# Fitting a helical minibinder to an 8-oxo-dGTP diphosphatase

This site on the 8-oxo-dGTP diphosphatase from Methanocella poses a problem of mixed chemistry. Strands carrying aliphatic and aromatic side chains lie beside a polar loop with charges of both signs. A binder has to cover the greasy surface while leaving the polar groups in contact with water or with suitable partners.

The target sequence is: MESAKPYGLTVRAVIYDESGRILLLKRSMASRNYPGRWEFPGGKVDRNERFDDALVREVREETGMSGHIKRYIGAAEVKLPHVNAIQLILEVEARGTPAISEEHEGLTWATVEELLSMDMVDWVVPFVKKYLLH

The starting binder, 84 residues long, is: MLEEIKKKLNEMLEESKITGNYEMILQDVIYLLGEYIEDTEDMVDLADIAGRYIIALIEVDDKAKLAEEAYRELKEELRKILGQ

Modelled complex:
């Protein structure tokens, strides 16, 4: 009866460039979960933090860009061993030239087609197929 | 138990209307309901609906603020033109 994992809230940003490619970050190989896998910018929502503020903060921290939420896209779960991580995914309009922080080891702009063949964190490909292919 | 959850949710919603802090509701809902909802898919569905709702409320509030600012500018410009 002590088996229920807690829920956690995370947020992820879909950021497009002018040609419609999506910004992806490569997780550090030192990461505890999904090392070396590609993902959207984002992270955990702090306990006393609005989730929209959390997303803008994570985008700035991870890429150096400033942005604002353009629209809500959808929700998903990322599979983690210790938490039921619920994700809200939003489109962010961002400004600036992206640069990775020390938490990531790669950055790329990818078309949806390229993304579908990349080594992504587990939830991303199903999410893209459901929400972003049309 | 359900009645207690309903009461708590209503209290949170009423407080957010007074404070304007709608965006905290989702995180509080997840922590409160997470003790009772075992199916993660159900929680994802609930969070999806709540996220849509909260983003829509934020957009309404932001647009209301912009409209109020524009209205104040319009009144000032009209006052100058009319010599009042």
């Amino acid at each position: 009866m002590e088996s229920a994992k807690p829920y956690g809230l995370t947020v992820r940003a879909v950021i497009y460039d002018e040609s419609g490619r999506i910004l992806l970050l490569k997780r550090s190989m030192a990461s505890r979960n999904y090392p070396g896998r590609w993902e959207f910018p984002g992270g955990k929502v702090d306990r006393n933090e609005r989730f929209d503020d959390a997303l803008v903060r994570e985008v700035r921290e991870e890429t150096g860009m400033s942005g604002h939420i353009k629209r809500y896209i959808g929700a998903a779960e990322v599979k983690l061993p210790h938490v039921n991580a619920i994700q809200l995914i939003l489109e962010v309009e961002a400004r600036g030239t992206p640069a990775i922080s020390e938490e990531h080891e790669g950055l790329t702009w990818a078309t949806v087609e390229e993304l579908l063949s990349m080594d992504m964190v587990d939830w991303v490909v199903p999410f893209v197929k459901k929400y972003l292919l049309h | 138990m359900l009645e207690e959850i309903k009461k708590k949710l209503n209290e949170m919603l009423e407080e957010s209307k007074i404070t304007g802090n709608y965006e905290m509701i989702l995180q509080d809902v997840i922590y409160l309901l997470g003790e009772y909802i075992e199916d993660t898919e159900d929680m994802v569905d609930l969070a999806d609906i709540a996220g849509r709702y909260i983003i829509a409320l934020i957009e309404v509030d932001d647009k209301a603020k912009l409209a109020e600012e524009a209205y104040r500018e319009l009144k000032e410009e009209l006052r100058k033109i009319l010599g009042q």

Nothing here is measured in an assay: all structures and all effects on binding are a model's predictions. Each mutant is built on the template, meaning the best design so far, and is compared with it. Swaps are always in the binder.

## The connecting loop and helix 3

When you put D39E and I54L into the binder, predicted affinity for the target falls. In the template, loop residue D39 grazes target Y7, while I54 on helix 3 rests against target F51. Both swaps conserve chemistry, yet the mutant has no reliable pose. Side-chain length or branching may matter, though we cannot say at which position. Neither swap is kept.

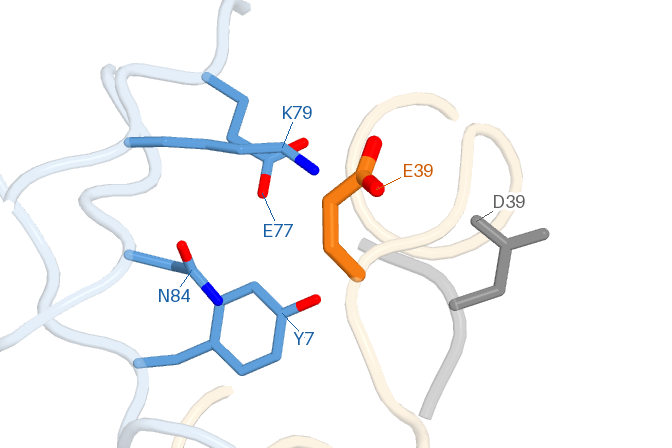
D39E near target Y7, E77, K79 and N84, with the old side chain gray, the new one orange and target residues blue. Each close-up shows one of several predicted models, with close polar atoms joined by dashes; only those that persist from model to model count as bonds in the text.

The variant with D39S and I54V shows a predicted gain in affinity. Serine skims target Y7 as aspartate did, and valine keeps the contact with target F51. Valine retains isoleucine's beta branch with one carbon fewer, which may suit the space, but the contacts do not reveal which swap helps. This mutant becomes the template.

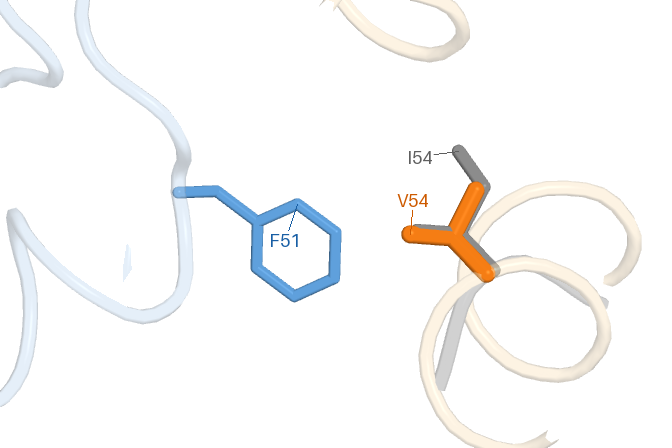
I54V beside target F51.

## Helix 2 and the surface around target F51

Predicted affinity after L26I and S39I stands far below that of the template. L26, on helix 2, sits against a hydrophobic cluster of target L9, F51 and L88, whereas S39 is peripheral. The mutant cannot be placed with confidence. Moving the branch of residue 26 toward the backbone could spoil the fit, and a greasy loop residue could add to the cost.

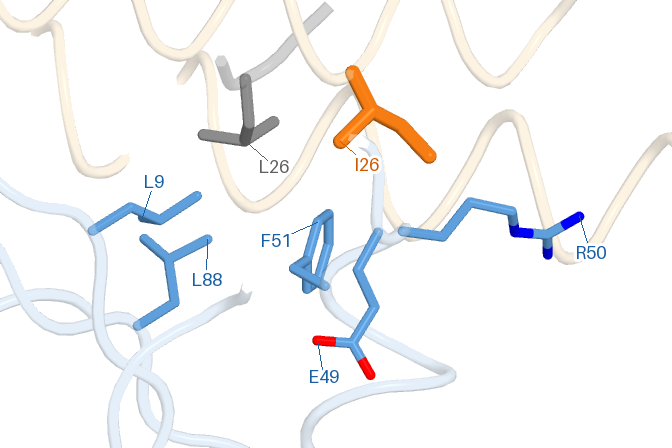
L26I laid onto the template's pose, among target L9, E49, R50, F51 and L88.

One would expect the Y22R and L26F variant to bind much more weakly than the template. Y22 on helix 2 only brushes target R50, and L26 fills the cluster just described. With no dependable pose, we can only infer the causes: a phenyl ring may crowd the cluster, and the new arginine may be repelled by R50.

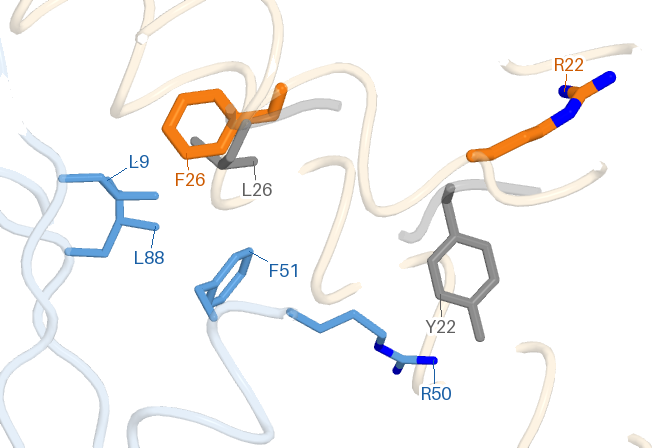
L26F and Y22R with target L9, R50, F51 and L88.

If we introduce E38R and I58E, the model predicts much looser binding. Loop residue E38 lies lightly against target Y7, and I58 on helix 3 leans on target D52. The mutant's placement is uncertain. A glutamate next to that aspartate would bring like charges together, although the charge reversal at 38 could also be responsible.

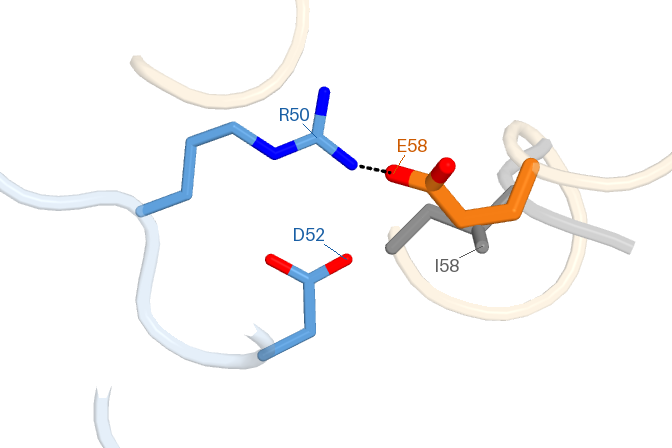
I58E near target R50 and D52.

When you put Q27H and G34P into helix 2, predicted affinity drops sharply. Q27 hydrogen-bonds to the backbone of target E49, while G34 makes slight contact with target Y7. No convincing complex emerges. Histidine may lack the reach of glutamine's flexible amide, and proline, having no backbone NH, may distort the helix.

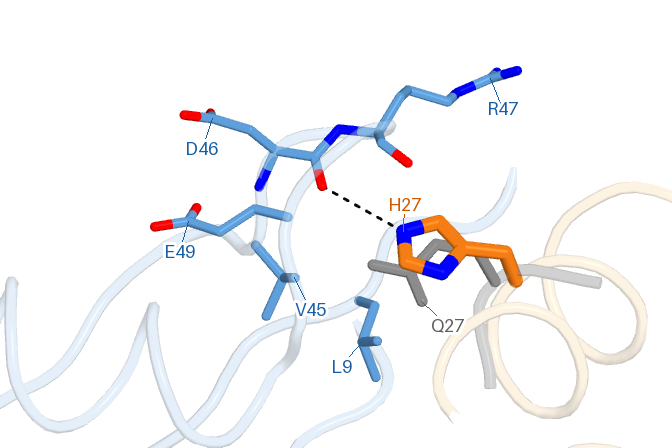
Q27H with target L9, V45, D46, R47 and E49.

The variant with L26N and R52Y shows a large predicted loss. Binder R52, on helix 3, lies along target Y72 in the template, and the mutant has no trustworthy pose. Asparagine would place a polar amide against target L9, F51 and L88. Isoleucine, phenylalanine and asparagine at 26 all accompany large losses, suggesting that both leucine's shape and its hydrophobicity count, although each comes with a second swap.

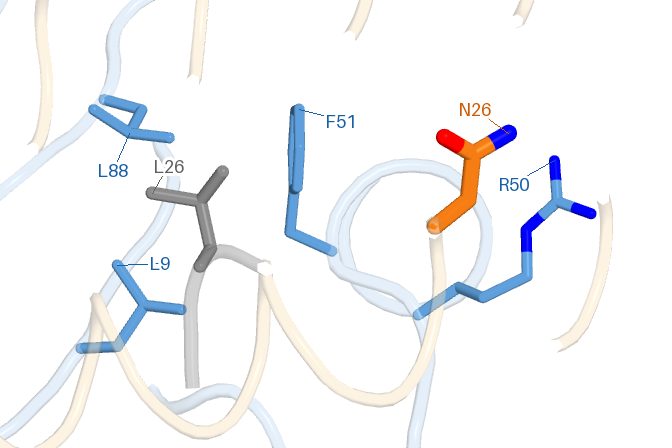
L26N laid onto the template's pose, near target L9, R50, F51 and L88.

## Helix 4 and the middle of helix 3

Predicted affinity after A67S alone stands far below the template's. A67 is on helix 4 and makes no lasting contact with the target, so contacts do not explain why the mutant loses a well-defined pose. Serine is more polar and less helix-favoring than alanine, and may unsettle the binder's own fold.

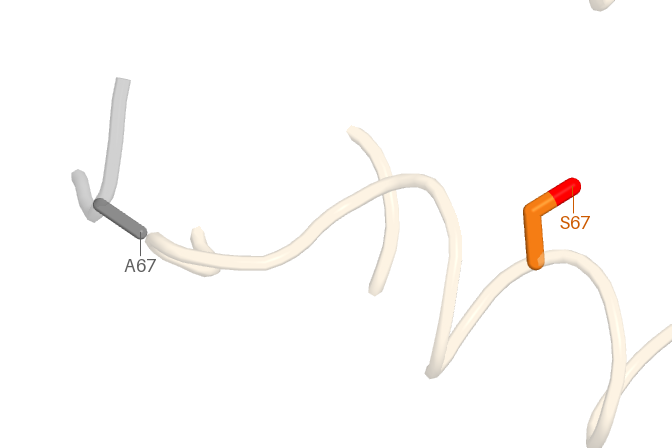
A67S laid onto the template's pose, with no target residue close enough to draw.

One would expect the M43Q and A47P variant to bind far more weakly than the template. On helix 3, M43 nestles against target Y7 and I86, and binder A47 grazes target Y72, I86 and L88. The model finds no secure placement for the mutant. Glutamine puts a polar group on a greasy surface and proline can kink the helix, so either is a plausible cause.

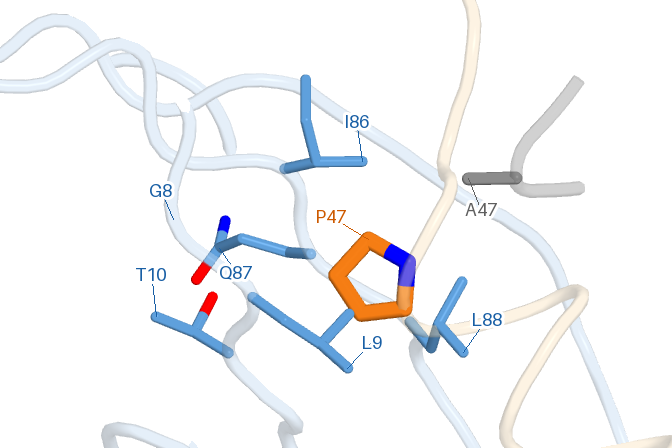
A47P laid onto the template's pose, near target L9, I86, Q87 and L88.

## The polar rim around target R50

If we introduce M24R and I58N, we see tighter predicted binding. M24 on helix 2 touches target N48, but its arginine replacement has no steady partner. Residue 58 shifts its contact from target D52 to R50, and a neutral amide plausibly suits a spot between opposite charges.

Meanwhile, binder E23 gains packing and a hydrogen bond to the backbone at target F51, while approaching the like charge of D52. Binder Q27 loses its bond to target E49. Neither swap can take sole credit for the net gain, and both enter the template.

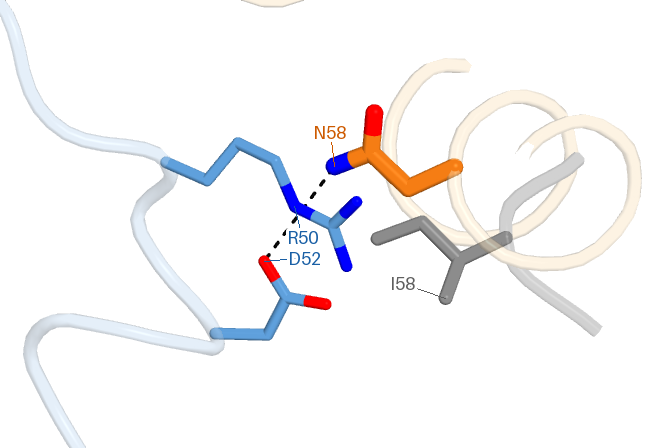
I58N with target R50 and D52.

When you put E23N and V44F into the binder, predicted affinity falls steeply. E23 on helix 2 lies against target E49, R50 and F51, and V44 on helix 3 covers target A75, A76 and E77. The mutant's pose is unresolved. Asparagine removes the repulsion with target D52 but also any attraction to R50, while phenylalanine may be too bulky to sit close to the strand.

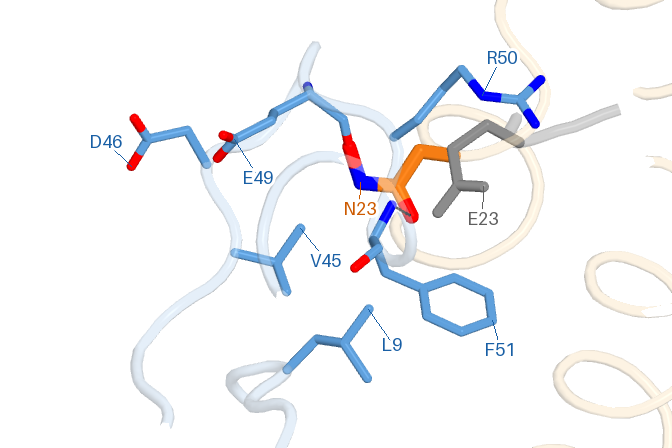
E23N near target L9, V45, D46, E49, R50 and F51.

The variant with R24F and S39D shows a predicted gain. Where arginine had no stable contact, phenylalanine lies across target N48, E49 and R50. The restored D39 still only skims target Y7. Binder Q27 now packs against target L9 and hydrogen-bonds to the backbones of E49 and F51, while binder E23 leaves F51 and the charge of D52.

A nonpolar side chain can cover the carbon atoms of a polar loop, and that, together with the better-anchored Q27, may explain the gain. Both swaps are carried forward.

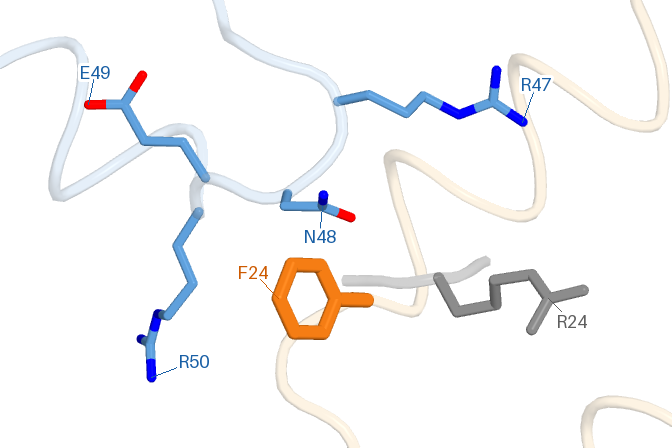
R24F with target R47, N48, E49 and R50.

## Across the target's strands and adjoining loop

Predicted affinity after D48W stands far below that of the template. Binder D48, on helix 3, both touches and hydrogen-bonds to target Y72, and the tryptophan mutant has no credible pose. Here the swap is isolated. The likely explanation is that a large indole cannot replace a compact hydrogen-bond acceptor.

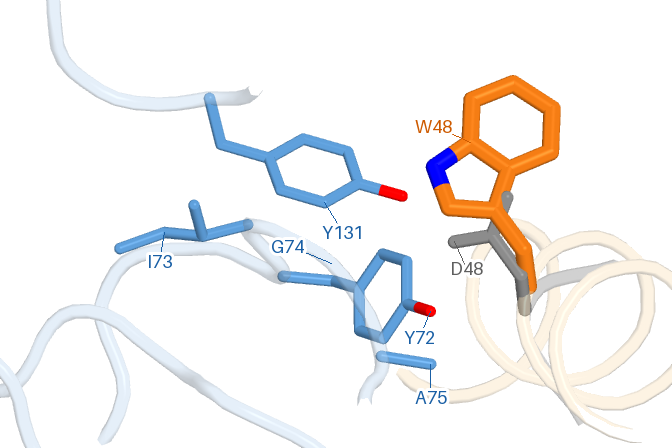
D48W near target Y72, I73, G74, A75 and Y131.

One would expect the K7E and A50V variant to bind more tightly than the template. Neither binder position, 7 on helix 1 or 50 on helix 3, has a steady target contact before or after. Elsewhere, binder I30 gains packing on target L9 and N58 gains a hydrogen bond to target R50, while binder T40 loses touch with target Y7. The effect seems indirect, perhaps through how the helices settle together. This mutant is the new template.

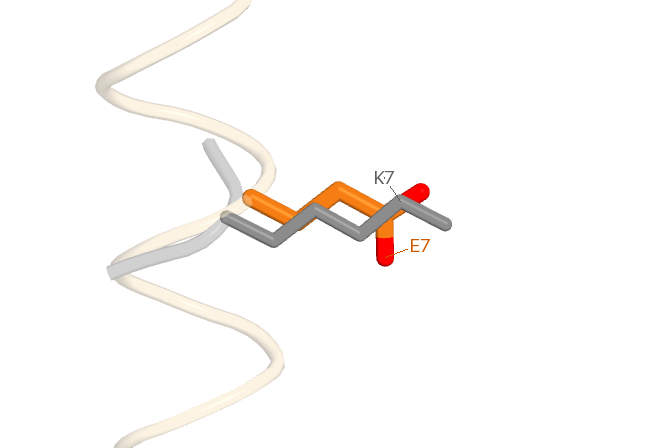
K7E, with no target residue close enough to draw.

If we introduce Q27D and G51A, predicted binding becomes much looser. Binder Q27 packs against target L9, R50 and F51 and bonds to the backbones of E49 and F51, whereas aspartate barely reaches the loop. It is shorter and cannot donate hydrogen bonds as an amide does.

On helix 3, binder A51 presses on target F51, Y72 and L88, which glycine only grazed, and binder M43 picks up target I86. More contact need not mean a better fit: the added packing may fail to repay the lost bonds, or the methyl may itself crowd the interface.

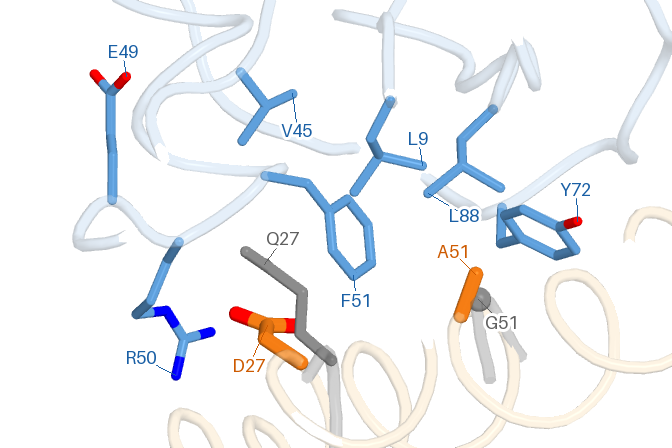
Q27D and G51A with target L9, E49, R50, F51, Y72 and L88.

When you put Y31A into helix 2, predicted affinity falls a long way. In this template Y31 only brushes target Y7 and L9, and alanine has no steady contact. Its binder neighbors suffer too: F24 loses packing on target R50, Q27 on F51 and I30 on L9, although M43 gains target I86. The tyrosine apparently helps to seat the helix, doing more than its own contacts suggest.

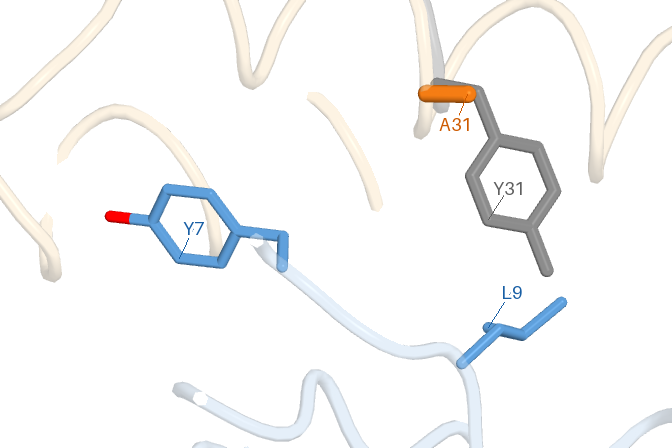
Y31A near target Y7 and L9.

The variant with T40Y and V44Y shows a large predicted loss. On helix 3, Y40 keeps threonine's contact with target E77 and adds K79. Y44, however, trades valine's packing on target A75, A76 and E77 for glancing contacts with A75 and K130. Binder I37 and E38 also lose their backbone hydrogen bonds to target Y7. The rings may prop this end of the binder away from the strands, consistent with the earlier mutant containing V44F.

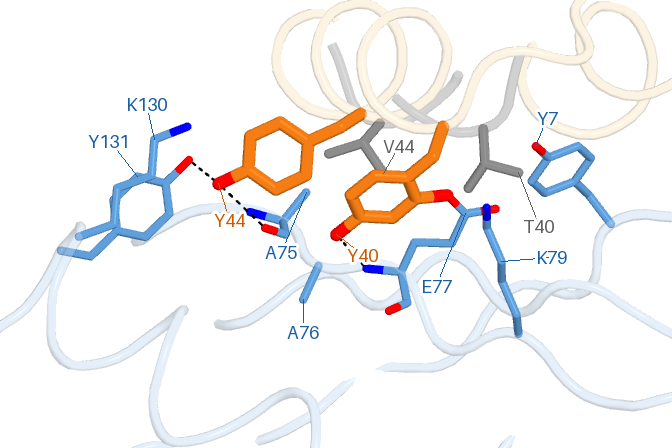
V44Y and T40Y with target Y7, A75, A76, E77, K79 and K130.

Predicted affinity after F24M stands above that of the template. Methionine covers the same target residues as phenylalanine, N48, E49 and R50, so the contacts do not explain the gain. Its flexible chain may follow the loop more easily than a rigid ring. The swap is kept, restoring the starting residue.

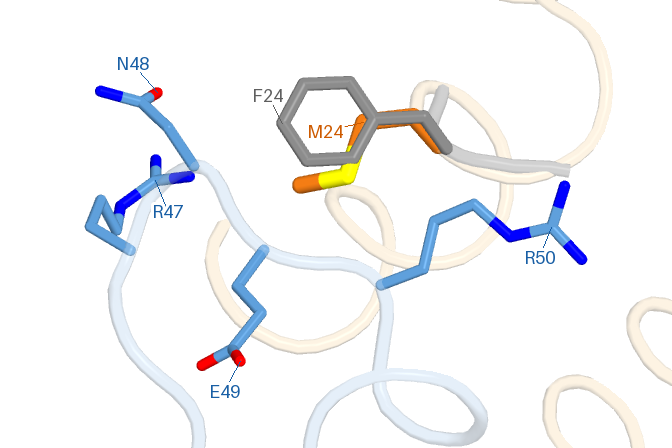
F24M with target R47, N48, E49 and R50.

## The whole interface

That last mutant is the best design overall, with a confidently modelled interface and much stronger predicted binding than the start. Because positions 24 and 39 return to their original residues, its net swaps are K7E, A50V, I54V and I58N.

The final sequence is: MLEEIKEKLNEMLEESKITGNYEMILQDVIYLLGEYIEDTEDMVDLADIVGRYVIALNEVDDKAKLAEEAYRELKEELRKILGQ

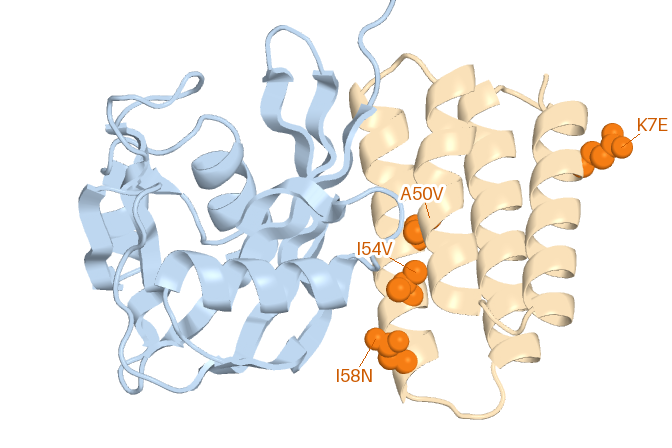
The final complex, with the target pale blue, the binder pale orange and side chains that differ from the start as orange spheres.

Along the target's polar loop, the predictions favor methionine over phenylalanine at binder position 24, and a glutamine at 27 that reaches the backbones of target E49 and F51. Binder E23 rests on target R50, and Y31, which packs on target R47 in the final model, is worth keeping. At 58 they favor a neutral amide, which ends up hydrogen-bonded to both target R50 and D52.

Over the hydrophobic surface, they favor modest aliphatic side chains: leucine at binder 26, I30 against target L9, V54 and I55 against F51, M43 against Y7, and V44 over A75 to E77. Binder D48 supplies a compact polar partner for target Y72, and the backbone of binder 37 and 38 bonds to target Y7.

The predictions argue against aromatic bulk at binder 26, 44 and 48, shortening residue 27, an acid facing target D52, and prolines in the contacting helices, though most of these lessons come from paired swaps. They also favor keeping binder A67, since even a small change away from the interface can be costly.